The target is a PIN domain-containing protein from Spirochaetales, and the sequence shown may be only one domain of it.

Target sequence: MIAVIDVSSAAQILLQTPKKEKFETALRKAKLILSPDLYVSELSNTLWKFCTKKIYSEAECLRFVEDGLGYIDSFTDSKELWKEAFGEAVKNKHPVYDMLYAVLARRNDGILITNDGDLAKICEKLSIKYCF

Starting nanobody, numbered sequentially along the chain: QVQLVESGGGSVQAGGSLRLSCAASGYIPSNTHMAWFRQAPGKGDERVAVINIGSGATNYADSVKGRFTISQDNAKNTVYLQMNSLKPEDTALYYCASFLVDKDGRITENWGQGTQVTVSS

This is the structural model for those sequences.
Amino acid sequence: MIAVIDVSSAAQILLQTPKKEKFETALRKAKLILSPDLYVSELSNTLWKFCTKKIYSEAECLRFVEDGLGYIDSFTDSKELWKEAFGEAVKNKHPVYDMLYAVLARRNDGILITNDGDLAKICEKLSIKYCF
Amino acid sequence: QVQLVESGGGSVQAGGSLRLSCAASGYIPSNTHMAWFRQAPGKGDERVAVINIGSGATNYADSVKGRFTISQDNAKNTVYLQMNSLKPEDTALYYCASFLVDKDGRITENWGQGTQVTVSS
Repeated sequence: MIAVIDVSSAAQILLQTPKKEKFETALRKAKLILSPDLYVSELSNTLWKFCTKKIYSEAECLRFVEDGLGYIDSFTDSKELWKEAFGEAVKNKHPVYDMLYAVLARRNDGILITNDGDLAKICEKLSIKYCF
Repeated sequence: QVQLVESGGGSVQAGGSLRLSCAASGYIPSNTHMAWFRQAPGKGDERVAVINIGSGATNYADSVKGRFTISQDNAKNTVYLQMNSLKPEDTALYYCASFLVDKDGRITENWGQGTQVTVSS
């Protein structure tokens, strides 16, 4: 199965939370791992927050970002996804940036790996396969 | 339709080396990812290595890191898997796949038939 991973689930793997094994297993089962290019900015910003709060050192956060980028086999430009994502965002009253992940998964009859419960509910409504 | 043909499989003793080849019947576009998978008896499929044809970026399963190397020869439309320090646990049917990723993020898959690797103690 083709998988799409978002930052909420990637962070669970990187930071070794109790959900690490579930999401890591889903990645290992995937034929190819995709994400929108938004993933790069969102991951960087998330780890930047941990660094500025001194939960982890700058060196550790840089390594986490590098490792998290390494999960993705291929990025898709948001300008190729935005119209479909915008339509779903309007219909479901949910942010466009989250819908970028969901529509990319749908285009491939793939699975969305997410730790975002609201996004998982939208996937259920839209019949998009998900790992939450 | 691009056809993929694996070769280079065989029997080898533990600690030995083999090089697998995956020859494509035509040009491999730069927006392609080529991967090696294996299926061992009684186990599910495992992606062993992947290469981004365009960037040259590679990734490996933890079980083979440091021992296996994926590489490409674009002039020959061929991808290789160099397998060193082979273990009995590496015994499997090895097969290659291509994933053509269009700008919309849609994937076209092609799969080879596989080549057997047997590693004896």

Every structure here is a computer model, and every verdict on binding is read from those models, not measured in a laboratory.

## Trial 1: His33Gln, Phe99Glu, Asp104Tyr

The starting nanobody is the first template. What happens when three of its loop residues change together? In CDR1, binder His33 packs against target Leu32, Asp73 and Ser74, and its side chain hydrogen-bonds to the backbone of Asp73. In CDR3, Phe99 lies on target Lys31 and Leu32, while Asp104 sits near the like-charged Glu80 and makes a backbone hydrogen bond to Arg107.

By the model, the triple variant is much less likely to bind, so the template is unchanged. No trustworthy pose emerges, so its new contacts can't be read. Phe99Glu swaps an aromatic ring for a charged group beside Leu32, which may hurt, but the trial can't separate the three replacements.

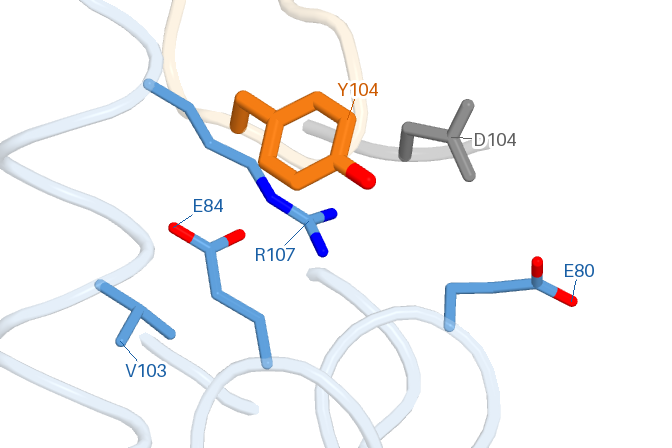
Asp104Tyr laid onto the template's pose, with the old side chain in gray, the new one in orange and target residues Glu80, Glu84, Val103 and Arg107 in blue. Only one of the repeated predictions is pictured each time, with dashes for its possible hydrogen bonds; some don't hold up in repeat predictions, and the text doesn't count them.

## Trial 2: Arg106Gln

Binder Arg106, in CDR3, packs against target Arg107 even though both carry positive charge. Would a neutral glutamine be an improvement?

The calculation strongly disfavors it, and Arg106 stays. The model gives no reliable placement for Gln106, so the contacts don't explain the result. Removing a like-charge pair looks sensible on paper, but here that argument alone doesn't predict the outcome.

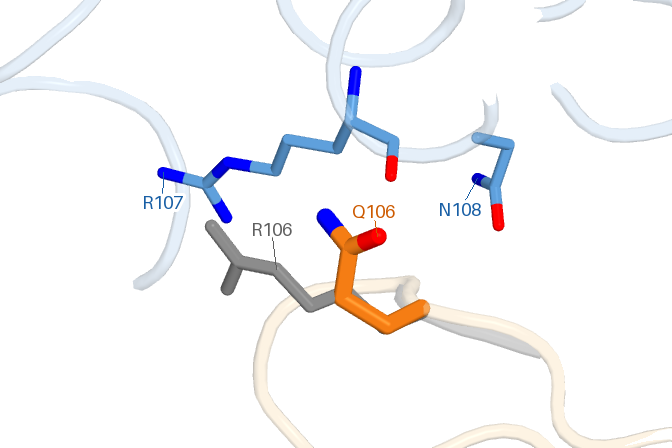
Arg106Gln laid onto the template's pose, near target residues Arg107 and Asn108.

## Trial 3: Asp104Asn

Asp104 of the binder is close to target Glu80, negative beside negative, and its backbone hydrogen-bonds to Arg107. What if the charge goes but the size stays nearly the same?

The modelled interaction gets weaker, by a plain margin, and the template keeps Asp104. Asn104 still makes the backbone hydrogen bond to Arg107, and the like-charge contact is gone. Nothing in the contacts accounts for the loss.

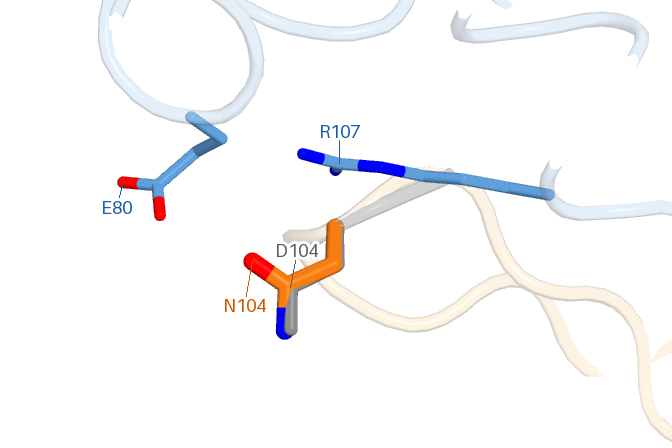
Asp104Asn beside target residues Glu80 and Arg107.

## Trial 4: Asn59Thr, Asp104Ile, Arg106Gln

Now CDR2 joins in. The side chain of binder Asn59 hydrogen-bonds to the backbone of target Gly70. Asp104 and Arg106 have the contacts already described, near Glu80 and Arg107. How does the template fare with all three replaced?

A plain predicted loss follows, and none of the three is kept. Thr59 has only a faint contact with target Asp73, without the hydrogen bond to Gly70. Ile104 keeps its backbone bond to Arg107, and Gln106 packs on Arg107 while its side chain hydrogen-bonds to that residue's backbone. The missing Gly70 bond may contribute, though the replacements came as a set.

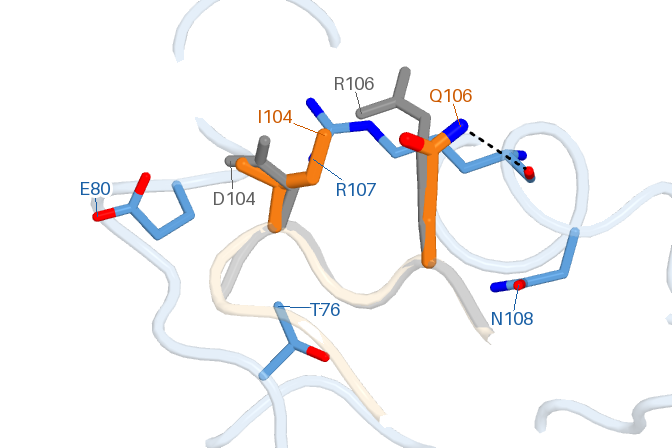
Asp104Ile and Arg106Gln near target residues Thr76, Glu80, Arg107 and Asn108.

## Trial 5: Phe99Ile

Phe99 spreads over target Lys31 and Leu32. Isoleucine is also greasy, but it is smaller and has no ring. Is being hydrophobic enough?

Not by this calculation: binding is predicted to be far less likely, and Phe99 remains in the template. The pose is too uncertain to list contacts for Ile99. A likely reason is the loss of the broad aromatic ring.

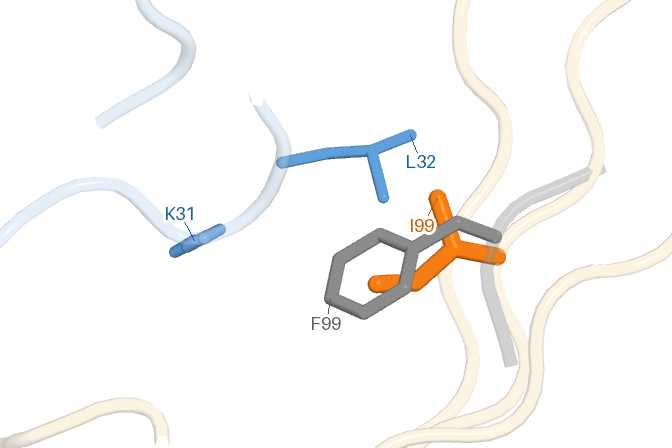
Phe99Ile at target residues Lys31 and Leu32.

## Trial 6: His33Tyr, Asn59Leu

His33 touches target Leu32, Asp73 and Ser74 and hydrogen-bonds to the backbone of Asp73; Asn59 bonds to the backbone of Gly70. What would a larger aromatic at 33 and a greasy side chain at 59 do?

The pair is heavily disfavored, and the template carries on without it. Neither new residue has a dependable modelled position. Leucine's side chain can't form the hydrogen bond that Asn59 made, which may matter, but the effect of Tyr33 is mixed in.

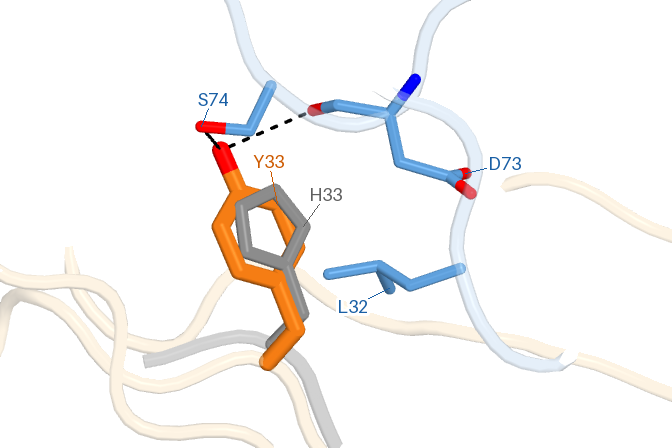
His33Tyr near target residues Leu32, Asp73 and Ser74.

## Trial 7: Asn59Tyr, Phe99Ile

Here Phe99Ile returns, this time with a tyrosine replacing Asn59. The old residues are the ones that pack on target Lys31 and Leu32 and bond to the backbone of Gly70. Does the new partner change the picture?

The model again predicts a large loss, and the template is left alone. No confident contacts can be given for either residue. Phe99Ile fared just as badly by itself, so it may account for much of this, while the part played by Tyr59 stays unknown.

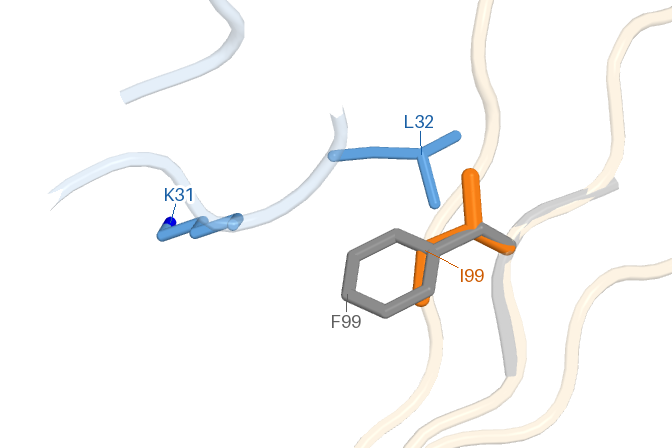
Phe99Ile laid onto the template's pose, at target residues Lys31 and Leu32.

## Trial 8: His33Leu

Back to CDR1, with one replacement. Leucine would give up His33's hydrogen bond to the backbone of target Asp73. Could its greasy side chain make up for that beside Leu32?

The calculation favors this one, a plain predicted gain, and Leu33 enters the template. It packs on target Leu32 and Asp73, though no longer on Ser74. Elsewhere, binder Ile107 now also reaches Leu32. A nonpolar side chain probably suits the nonpolar Leu32 better than histidine does.

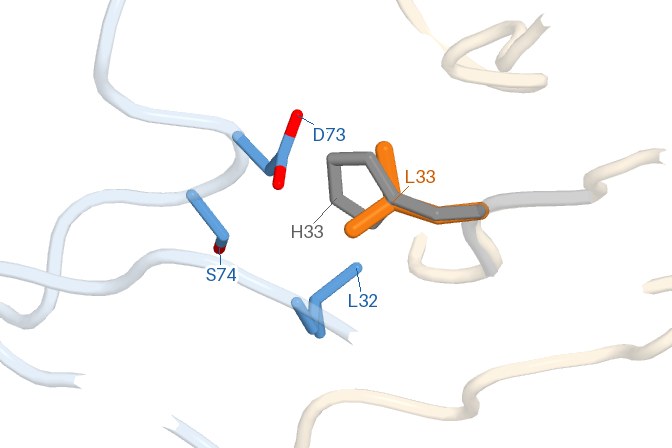
His33Leu near target residues Leu32, Asp73 and Ser74.

## Trial 9: Phe99Trp, Arg106Tyr

With Leu33 in place, Phe99 still packs on target Lys31 and Leu32. Arg106 packs on Arg107, close to its like charge, and its side chain now hydrogen-bonds to that residue's backbone. Would two different aromatics serve better?

The modelled interaction gets much weaker, and both original residues stay. The new side chains can't be placed with confidence. Tryptophan is bulkier than phenylalanine and may not fit, but losing Arg106 could equally be to blame.

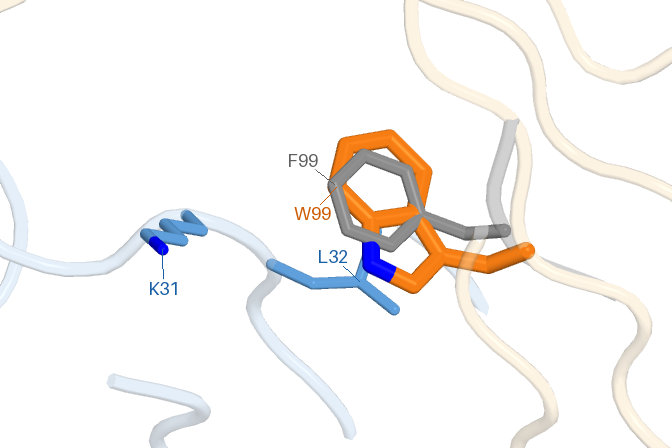
Phe99Trp at target residues Lys31 and Leu32.

## Trial 10: Asp104Asn

This replacement was tried before, but the template now has Leu33. Asp104 still sits near target Glu80 and makes its backbone hydrogen bond to Arg107. Does the new setting alter the answer?

It does not rescue it: Asn104 is strongly disfavored, and Asp104 remains. The backbone bond to Arg107 survives, but binder Val101 loses its packing on target Ser74. That lost contact may be part of the cost.

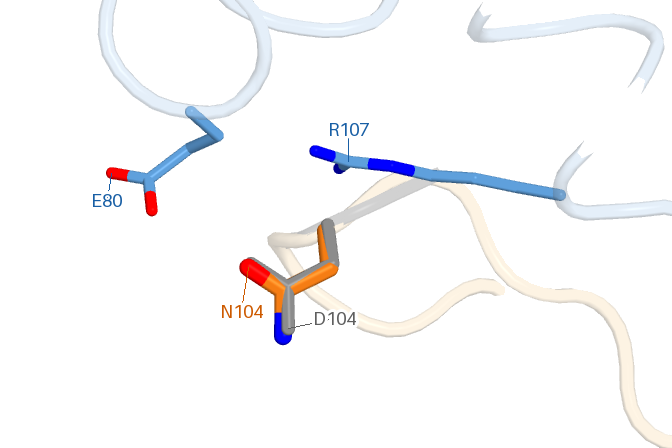
Asp104Asn beside target residues Glu80 and Arg107.

## Trial 11: Asn59Tyr, Asp104Ser, Gly105Asp

Three positions change at once. Asn59 bonds through its side chain to the backbone of target Gly70, while Asp104 and Gly105 make backbone hydrogen bonds to Arg107 and Asn108. What becomes of the template?

Binding becomes far less likely, by the model, and all three replacements are dropped. No reliable contacts are available for them. Gly105Asp puts a charged side chain where there was none, a possible source of trouble, but the trial can't single it out.

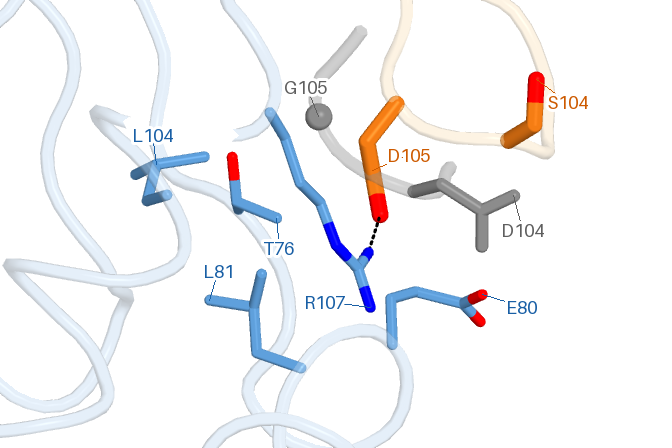
Gly105Asp and Asp104Ser near target residues Thr76, Glu80, Leu81, Leu104 and Arg107.

## Trial 12: Asn52Ile

Binder Asn52, in CDR2, makes only slight contact with target Asp73. Does a residue with so little contact matter?

It appears to: isoleucine brings a large predicted loss, and Asn52 is retained. The new pose is not dependable. A nonpolar side chain near a charged aspartate is a plausible mismatch.

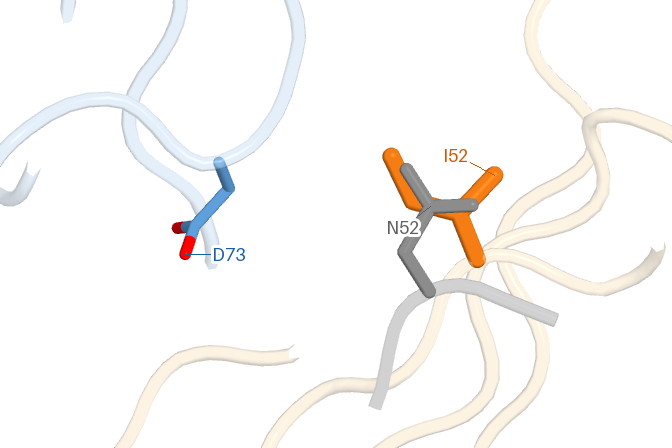
Asn52Ile near target residue Asp73.

## Trial 13: Asn52Arg

If a greasy residue is one extreme at 52, arginine is another. Its positive charge would sit near the negative Asp73 of the target, where Asn52 has just a light touch. Is that a better match?

The model says no, with a plain loss, and the template keeps Asn52. Arg52 does gain a side-chain hydrogen bond to the backbone of Asp73, so the contacts don't explain the verdict. An added bond is not always a predicted gain.

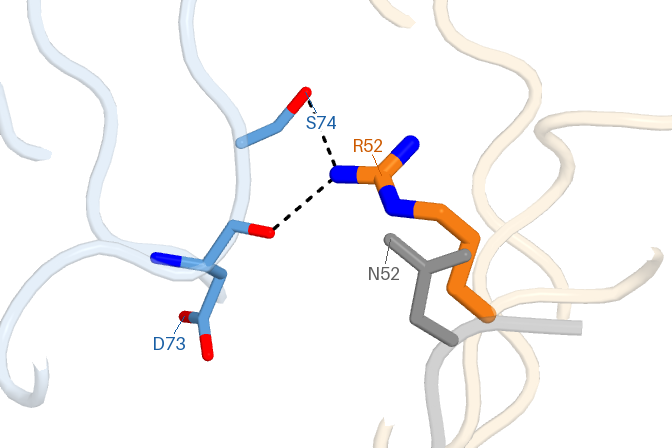
Asn52Arg near target residues Asp73 and Ser74.

## Trial 14: Phe99Gln

Phe99 rests on target Lys31 and Leu32. What if its ring gives way to a polar, uncharged side chain?

The predicted interaction weakens greatly, and Phe99 holds its place. Gln99 has no trustworthy pose. Glutamine is a poorer nonpolar partner for Leu32, which probably counts against it.

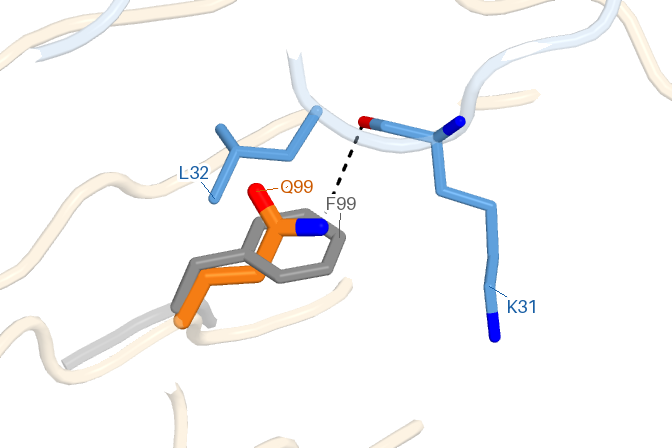
Phe99Gln at target residues Lys31 and Leu32.

## Trial 15: Asp104Asn, Ile107Val

Asp104Asn comes back with a companion. Binder Ile107 packs on target Leu32 and Leu34 and makes a backbone hydrogen bond to Asn108; Asp104 has its usual place near Glu80 and Arg107. Does trimming Ile107 to valine make a difference?

Together the two are more likely to bind, by the model, and both join the template. Asn104 keeps the backbone bond to Arg107. Val107 keeps its own to Asn108 and packs on Ile2 as well as Leu32 and Leu34. Asn104 was disfavored without Val107, so the pairing seems to matter, but Val107 was never tested alone.

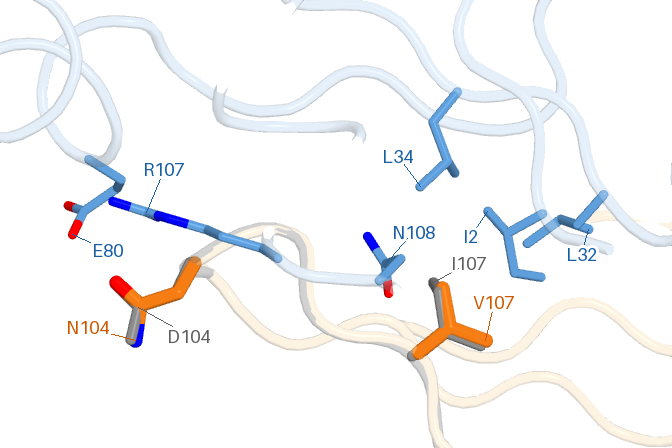
Ile107Val and Asp104Asn near target residues Ile2, Leu32, Leu34, Glu80, Arg107 and Asn108.

## Trial 16: Met34Ile, Asp102Ser, Glu109Arg

Met34 in CDR1 and Asp102 in CDR3 have no steady contact with the target. Glu109, also in CDR3, forms a salt bridge with target Lys31. Should a residue with such a bond be reversed in charge?

The calculation favors the set, a plain predicted gain, and all three replacements are carried forward. Arg109 packs on target Ile2, and binder Asp45 takes up a salt bridge with Lys31. Arg106 is no longer listed as crowding the like charge of Arg107. The new Asp45 bridge may offset the lost one, but credit can't be divided among the three.

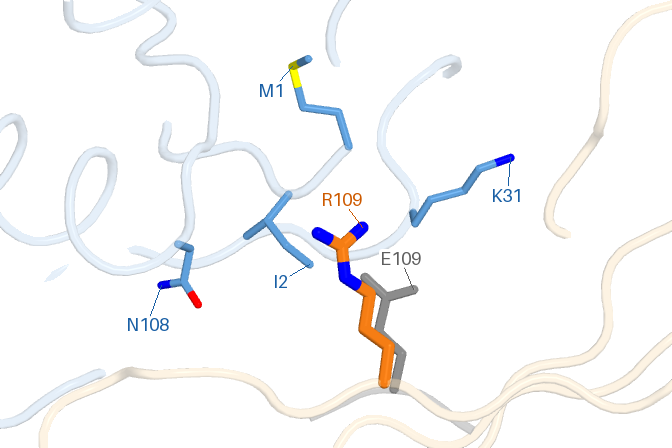
Glu109Arg near target residues Met1, Ile2, Lys31 and Asn108.

## Trial 17: Leu33Ile, Phe99Leu

Leu33 packs on target Leu32 and Asp73, and Phe99 now covers Ile2, Lys31 and Leu32. Both replacements stay greasy. Is the exact shape important?

The pair is predicted to bind far less well, and the template stands. Ile33 keeps both of Leu33's contacts, whereas Leu99 retains only Leu32. The smaller, ringless side chain at 99 is the likelier weakness, though the two weren't tested apart.

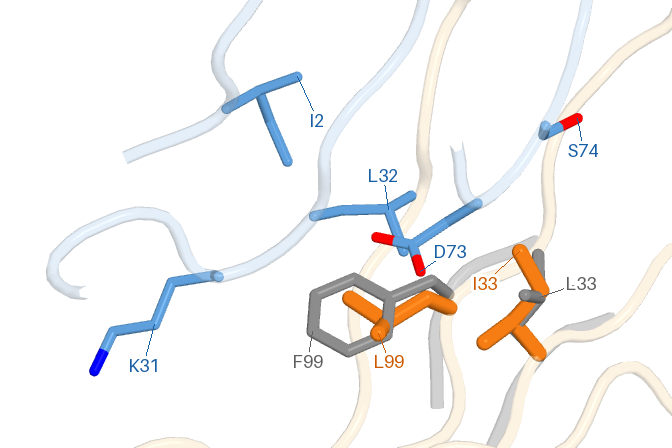
Leu33Ile and Phe99Leu near target residues Ile2, Lys31, Leu32, Asp73 and Ser74.

## The final design

The overall best is the template formed in trial 16, with Leu33, Ile34, Ser102, Asn104, Val107 and Arg109. The model favors it by a large margin over the starting nanobody.

Final nanobody sequence: QVQLVESGGGSVQAGGSLRLSCAASGYIPSNTLIAWFRQAPGKGDERVAVINIGSGATNYADSVKGRFTISQDNAKNTVYLQMNSLKPEDTALYYCASFLVSKNGRVTRNWGQGTQVTVSS

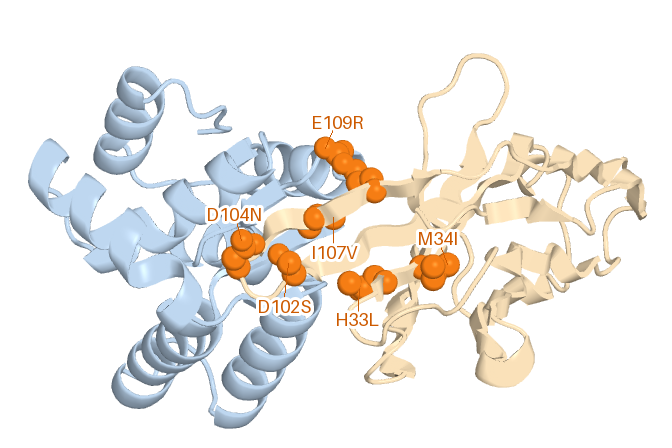
The whole final complex, with the target in pale blue, the binder in pale orange and the side chains that differ from the start as orange spheres.

## What this target wants from a binder

The predictions favor a nonpolar patch facing target Ile2, Leu32 and Leu34. Position 99 wants phenylalanine: isoleucine and glutamine each fail alone, and glutamate, tryptophan and leucine fail in company. Position 33 favors leucine over histidine, and valine at 107 does well alongside Asn104.

Around that patch, polar contacts seem worth keeping. Asn59 bonds to the backbone of Gly70, and every set that replaced it was disfavored, though it was never changed alone. Arg106 is best left in place, despite its like-charged neighbor Arg107. Asn52 also looks worth keeping, since both isoleucine and arginine did worse.

Lys31 is served by Asp45 in the final model, with Arg109 resting on Ile2, a change tested only as part of a set. Arg47, which bonds to the backbone of Lys31 and forms a salt bridge with Asp73, was never varied, so its importance is only inferred.

What to avoid is a small or polar side chain at 99, and judging a replacement by one contact. Asn104 shows why: it is disfavored alone, yet part of a favored pair.